# Editing an antibody Fv against a bacterial nucleotidyl transferase domain protein

The target was a bacterial polymerase nucleotidyl transferase domain-containing protein, possibly represented here by just one domain.

Target sequence: MDRPDPITILRQSEHALRERGVLHAALFGSVARGDNHPGSDIDIMVEIDPDARITVFDYVELKEYISNLFEGPVDVVNRDGLKSYVAPAATADAVYAF

The site considered here included a helical stretch from Val56 to Ser67, strand residues Val74, Val77 and Asn78, and the nearby Gly81, Leu82 and Lys83. The binder was an antibody Fv, a pair of heavy and light variable domains.

Starting design: VH: QVQLQESGPGLVKPSETLSLTCTVSGFSINNQLLHWVRQAPGKGLEWLGVILSGVGTEYNTPFTSRLTISVDTSKNQFSLKLSSVTAADTAVYYCARAHFDSFDHWGQGTLVTVSS VL: EIVLTQSPDFQSVTPKEKVTITCRASQSVSTFLHWYQQKPDQSPKLLIKHASTLQSGIPSRFSGSGSGTDFTLTINSLEAEDAATYYCQQSFRSSYTFGQGTKLEIK

Numbering runs sequentially along each chain, without an antibody scheme, and binder residues are labelled heavy or light. All structures were predicted, and all binding outcomes were computed from their interfaces rather than measured. Each candidate was made from, and compared with, the parent sequence, meaning the best design at that point.

## Heavy Glu58 to Ile and light Arg93 to Ile

Changing heavy Glu58 to Ile and light Arg93 to Ile reduced predicted target engagement relative to the parent sequence. Both edits exchanged a charge for a branched hydrocarbon, in CDR-H2 and CDR-L3 respectively. Neither design could be placed reliably on the target, so contacts offered no explanation.

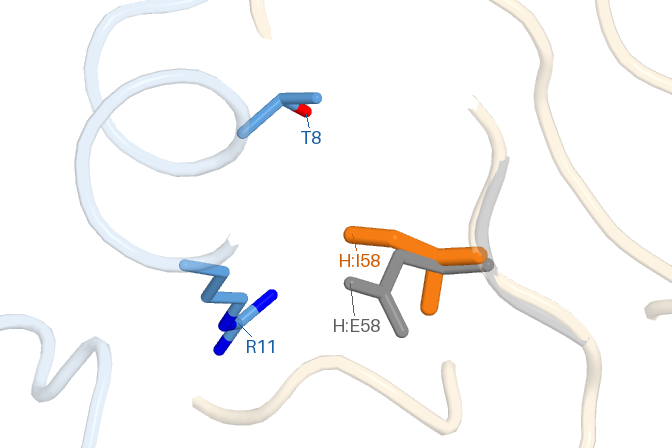
Heavy Glu58 to Ile near target Thr8 and Arg11, with the parent overlaid on the candidate's pose, the old side chain gray, the new one orange and target residues blue. The close-ups each come from a single predicted structure, whose polar contacts are dashed; the text goes by what most predictions agree on, which may be fewer bonds.

## Heavy Glu58 to Ile alone

When heavy Glu58 was changed to Ile by itself, the binder was predicted to bind worse. This edit was therefore unfavorable even with light Arg93 intact, although the binding geometry remained too uncertain to say why. Glutamate stayed.

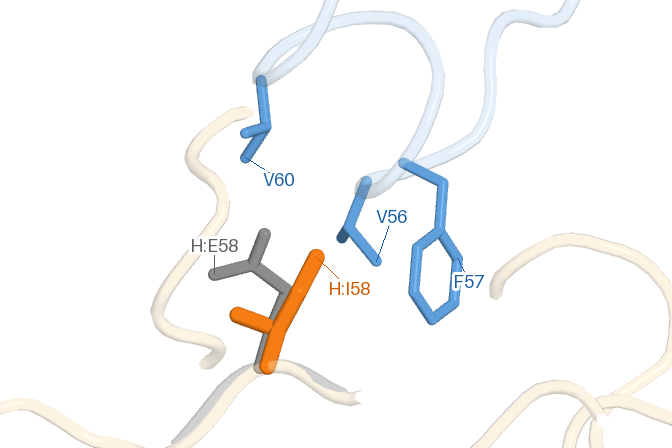
Heavy Glu58 to Ile near target Val56, Phe57 and Val60, with the parent overlaid on the candidate's pose.

## Heavy Asn31 to Asp, light Phe32 to Leu and light Tyr96 to Asn

This candidate combined heavy Asn31 to Asp, light Phe32 to Leu and light Tyr96 to Asn, and it was a looser predicted binder than the parent sequence. It added a negative charge to CDR-H1 and removed aromatic rings from CDR-L1 and CDR-L3. Without a dependable pose, the loss could not be traced to any edit, and all were discarded.

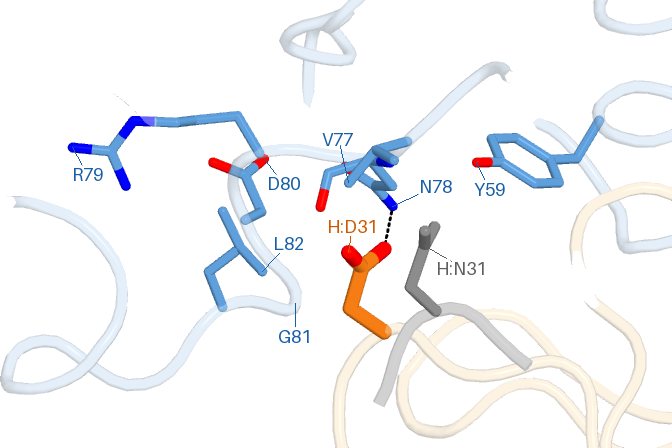
Heavy Asn31 to Asp among target Tyr59, Val77, Asn78 and Gly81.

## Heavy Asn31 to His and light Ser94 to Leu

Setting heavy Asn31 to His and light Ser94 to Leu against the parent sequence gave the predicted advantage to the parent. Both replacements were bulkier, but neither model was trustworthy enough to show whether size mattered. The starting design remained the parent.

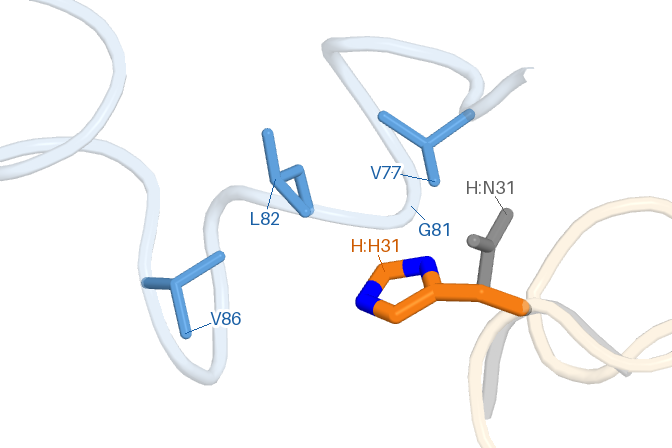
Heavy Asn31 to His near target Val77, Gly81, Leu82 and Val86, with the parent overlaid on the candidate's pose.

## Heavy Phe100 to Ile

With heavy Phe100 changed to Ile, predicted affinity rose sharply. The complex now had a credible pose, in which this CDR-H3 isoleucine rested against Lys63 and Glu64 on the target helix. Lysine and glutamate carry methylene groups beneath their charged tips, so they can offer a surface to a nonpolar neighbor. Isoleucine plausibly fitted that surface better than the larger, rigid phenyl ring, though the ring's own contacts were unknown. The edit was carried forward.

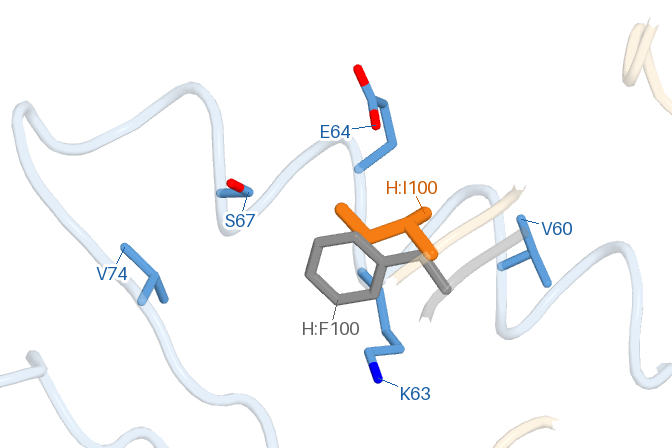
Heavy Phe100 to Ile with target Val60, Lys63, Glu64, Ser67 and Val74.

## Light Phe32 to Tyr

With Tyr in place of light Phe32, the binder appeared to match the parent sequence in predicted binding. Either ring lay against target Glu64, and the added hydroxyl gained no hydrogen bond to the target, which probably explained the tie. Phenylalanine was retained in CDR-L1.

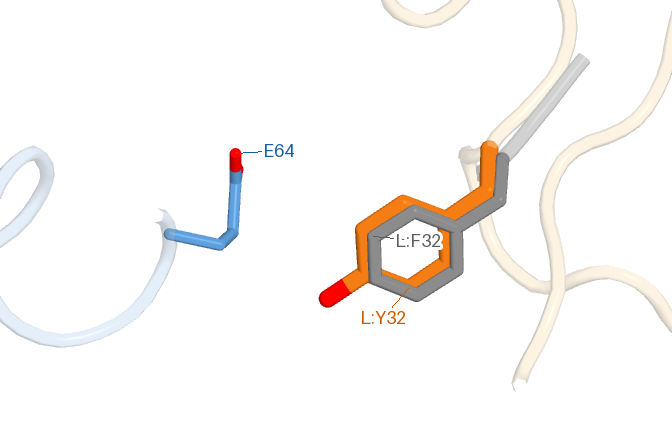
Light Phe32 to Tyr beside target Glu64.

## Heavy His99 to Phe

The effect of changing heavy His99 to Phe was a reduction in predicted engagement. This CDR-H3 residue hydrogen bonded to target Lys63 through its backbone, and that bond survived the swap. The overall pose shifted, however, suggesting that the side chain helped set how the loop met the target. The direct contact did not explain the loss, and histidine stayed.

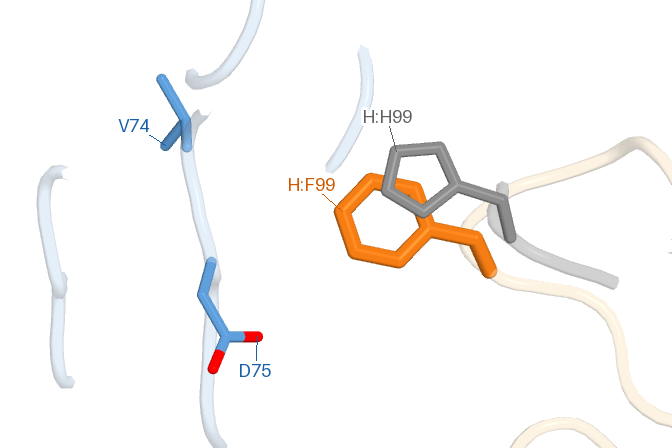
Heavy His99 to Phe near target Val74 and Asp75.

## Heavy Asn30 to Asp and heavy Asp101 to Arg

When heavy Asn30 became Asp and heavy Asp101 became Arg, the binder was predicted to bind about equally well. Heavy Asn30 had only grazed target Gly81 and Lys83, whereas aspartate settled against that lysine. Heavy Asp101 had sat near the similarly negative target Glu64, whereas arginine formed a salt bridge with it and lay against both it and target Val60.

These contacts looked favorable and left the tie unexplained, a reminder that attractive local chemistry need not improve a whole interface. The parent sequence was unchanged.

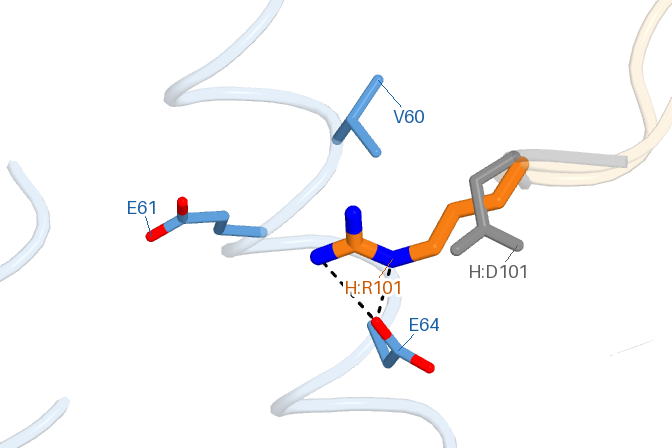
Heavy Asp101 to Arg with target Val60, Glu61 and Glu64.

## Heavy Glu58 to Trp and heavy His99 to Gln

The edits evaluated here were heavy Glu58 to Trp and heavy His99 to Gln, and the result was a far looser predicted binder. In the parent, heavy Glu58 leaned on target Val56 and Phe57, while the heavy His99 backbone bonded to target Lys63. The candidate had no reliable pose and was dropped. Crowding by tryptophan or a disturbed CDR-H3 could have been responsible.

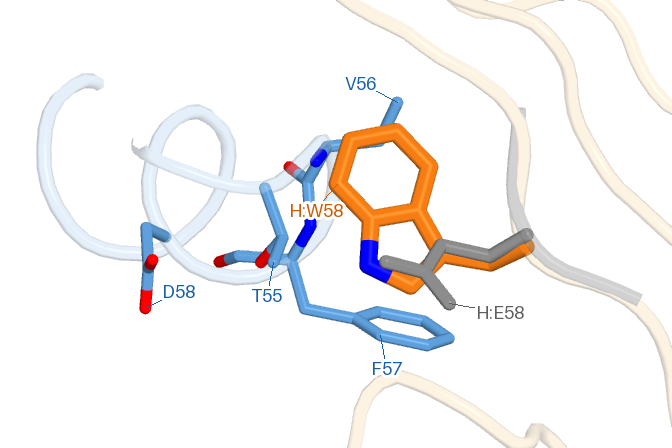
Heavy Glu58 to Trp near target Thr55, Val56, Phe57 and Asp58, with the candidate overlaid on the parent's pose.

## Heavy Asn31 to Thr

With heavy Asn31 changed to Thr, predicted affinity held steady. Asparagine had contacted target Val77 and Asn78 and hydrogen bonded to the latter's backbone. Threonine lost that bond and sat against target Val77 and Leu82.

Elsewhere, heavy Asn30 gained contact with target Gly81 and a hydrogen bond to target Ser84, and heavy His99 bonded to the backbone of target Val74, while heavy Leu52 lost contact with target Val56. Gains and losses may have cancelled. The edit was not kept.

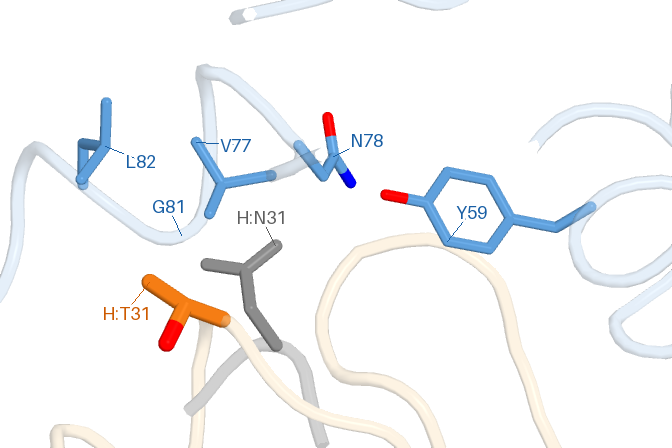
Heavy Asn31 to Thr among target Tyr59, Val77, Asn78, Gly81 and Leu82.

## Heavy Asn30 to Asp, heavy Ser53 to Glu and light Ser94 to Gly

Comparing heavy Asn30 to Asp, heavy Ser53 to Glu and light Ser94 to Gly with the parent sequence gave the predicted advantage to the candidate. Heavy Asp30 again turned a glancing contact into firmer packing against target Lys83. Heavy Glu53 brushed target Gly81, where serine had made no consistent contact, and light Gly94 gave up most of serine's contact with target Phe57.

Extra negative charge near target Lys83 may have helped, as may glycine's backbone freedom in CDR-L3, but no edit was isolated. All three were carried forward.

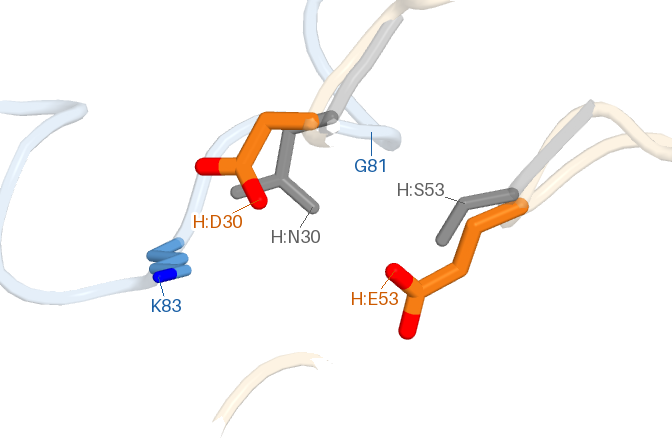
Heavy Asn30 to Asp and heavy Ser53 to Glu near target Gly81 and Lys83.

## Heavy Ile100 to Gln and heavy Asp101 to Asn

With heavy Ile100 to Gln and heavy Asp101 to Asn in place, the binder was predicted to fall far short of the parent sequence. Isoleucine had rested on target Lys63, and aspartate had faced the like charge of target Glu64. Removing that charge might seem helpful, yet the pose became uncertain. Loss of nonpolar packing at heavy position 100 was a reasonable but unproven cause. Both edits were discarded.

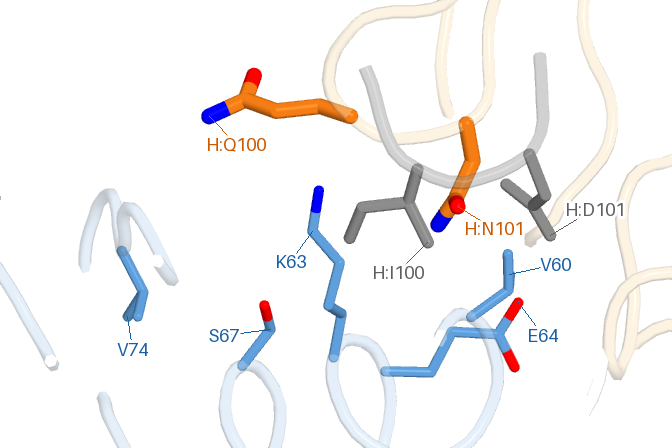
Heavy Ile100 to Gln and heavy Asp101 to Asn with target Val60, Lys63 and Glu64.

## Heavy Leu33 to Phe and heavy Glu58 to Asp

Changing heavy Leu33 to Phe and heavy Glu58 to Asp greatly reduced predicted engagement. Heavy Leu33 had covered target Val60, and heavy Glu58 had reached target Val56 and Phe57, but the candidate could not be placed with confidence. Although both edits preserved chemical class, phenylalanine may have been too bulky or aspartate too short for this nonpolar face. Neither was kept.

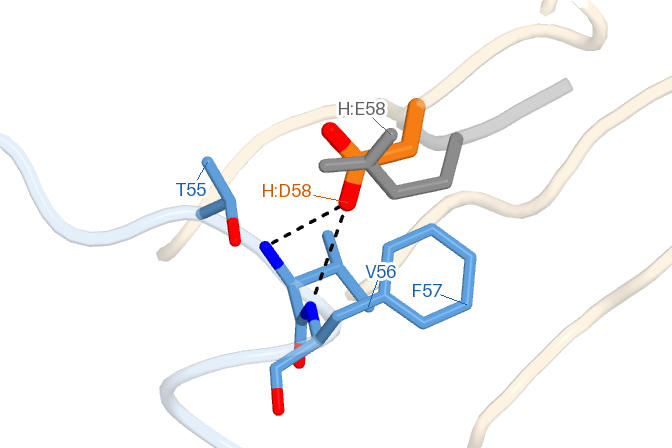
Heavy Glu58 to Asp near target Thr55, Val56 and Phe57.

## Heavy Leu52 to Asp and heavy Asp101 to Arg

Once heavy Leu52 became Asp and heavy Asp101 became Arg, the binder was predicted to bind better. Arginine replaced the like-charge pairing at target Glu64 with a salt bridge and lay along target Val60. Heavy Asp52 kept leucine's contact with target Tyr59 but lost target Val56, while heavy Leu33 gained contact with target Lys63.

The charge reversal was an appealing explanation, but it had earlier appeared in a candidate that only tied. The gain may therefore have depended on heavy Asp52 or on the changed parent. Both edits were carried forward.

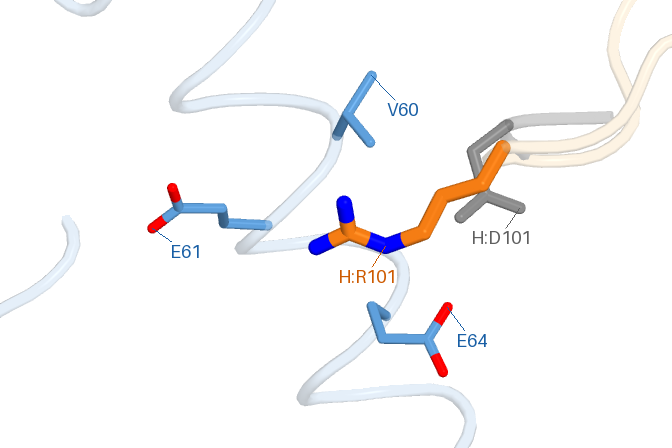
Heavy Asp101 to Arg beside target Val60, Glu61 and Glu64.

## Heavy Glu58 to Lys and light Gly94 to Ser

This candidate paired heavy Glu58 to Lys with light Gly94 to Ser, and it was modelled as a looser binder than the parent sequence. Lysine still met target Phe57 but exchanged target Val56 for Thr55, and serine restored fuller contact with target Phe57. Leaving the valine, reversing the charge or losing glycine's flexibility could each have contributed. The parent was retained.

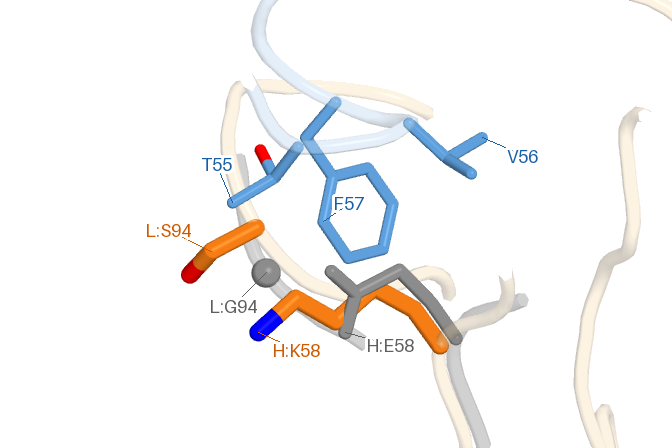
Heavy Glu58 to Lys and light Gly94 to Ser with target Thr55, Val56 and Phe57.

## Heavy Asp52 to Gly and heavy Arg101 to Leu

Weighing heavy Asp52 to Gly and heavy Arg101 to Leu against the parent sequence gave the parent a large predicted advantage. The candidate lacked a dependable pose. Glycine had no side chain to offer target Tyr59, and leucine could not reproduce arginine's salt bridge to target Glu64, so either loss might have unsettled the complex. Both edits were dropped.

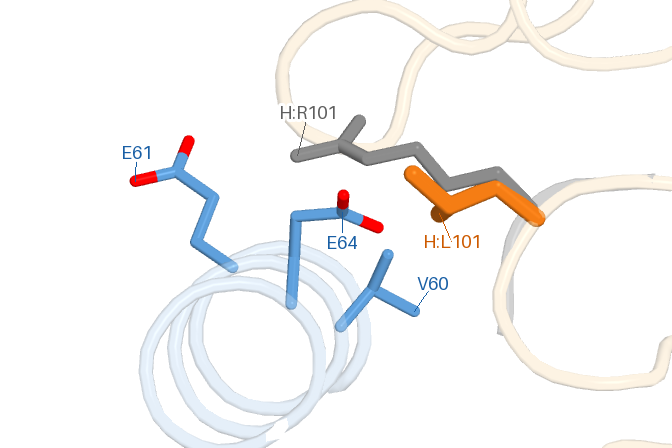
Heavy Arg101 to Leu near target Val60, Glu61 and Glu64, with the candidate overlaid on the parent's pose.

## Light Phe32 to His and light Gly94 to Gln

With light Phe32 to His and light Gly94 to Gln introduced, predicted affinity stayed about level. Histidine only skimmed target Glu64, where phenylalanine had made fuller contact, and glutamine, like glycine, scarcely reached target Phe57. Both positions seemed to allow some variation, and the parent sequence stood.

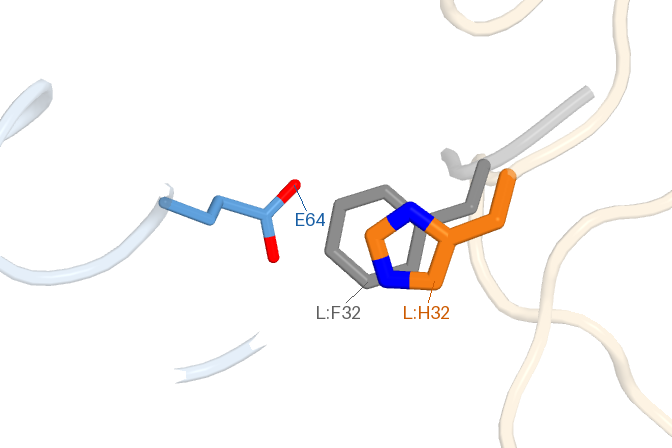
Light Phe32 to His beside target Glu64.

## The final design

The best design overall carried heavy Asn30 to Asp, heavy Leu52 to Asp, heavy Ser53 to Glu, heavy Phe100 to Ile, heavy Asp101 to Arg and light Ser94 to Gly. Its predicted binding was far better than that of the start, and its interface was modelled with confidence.

Final design: VH: QVQLQESGPGLVKPSETLSLTCTVSGFSIDNQLLHWVRQAPGKGLEWLGVIDEGVGTEYNTPFTSRLTISVDTSKNQFSLKLSSVTAADTAVYYCARAHIRSFDHWGQGTLVTVSS VL: EIVLTQSPDFQSVTPKEKVTITCRASQSVSTFLHWYQQKPDQSPKLLIKHASTLQSGIPSRFSGSGSGTDFTLTINSLEAEDAATYYCQQSFRGSYTFGQGTKLEIK

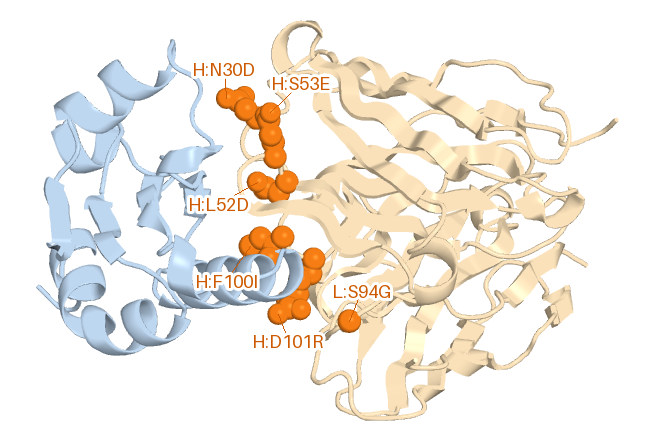
The whole final complex, with the target pale blue, the binder pale orange and side chains that differ from the start as orange spheres.

## What this target wants from a binder

The predictions most clearly favored a compact, nonpolar side chain at heavy position 100, against target Lys63 and Glu64. Isoleucine far outperformed phenylalanine in a single edit, and glutamine fared badly in a pair.

They also favored coverage of the helix's nonpolar face. Heavy Leu33 met target Val60, heavy Val50 and Val55 met target Val56, and heavy Asp52 and Val55 met target Tyr59. Heavy Trp47 and light Tyr96 lay against target Phe57, while heavy Glu58 spanned target Val56 and Phe57.

Around that face, the favored design matched charges. Heavy Arg101 and light Arg93 formed salt bridges with target Glu64 and Glu61 respectively, and heavy Glu53 formed one with target Lys83, which heavy Asp30 also contacted. None of these was tested alone, so the evidence supported them as a combination. Heavy position 31 accepted Asn or Thr, and light position 32 accepted several aromatic rings.

The predictions argued against replacing heavy Glu58, since every candidate that did so fared worse, although only Ile was tried alone. They also disfavored Phe at heavy position 99, along with combinations that enlarged heavy Leu33 or removed heavy Asp52 and Arg101 together.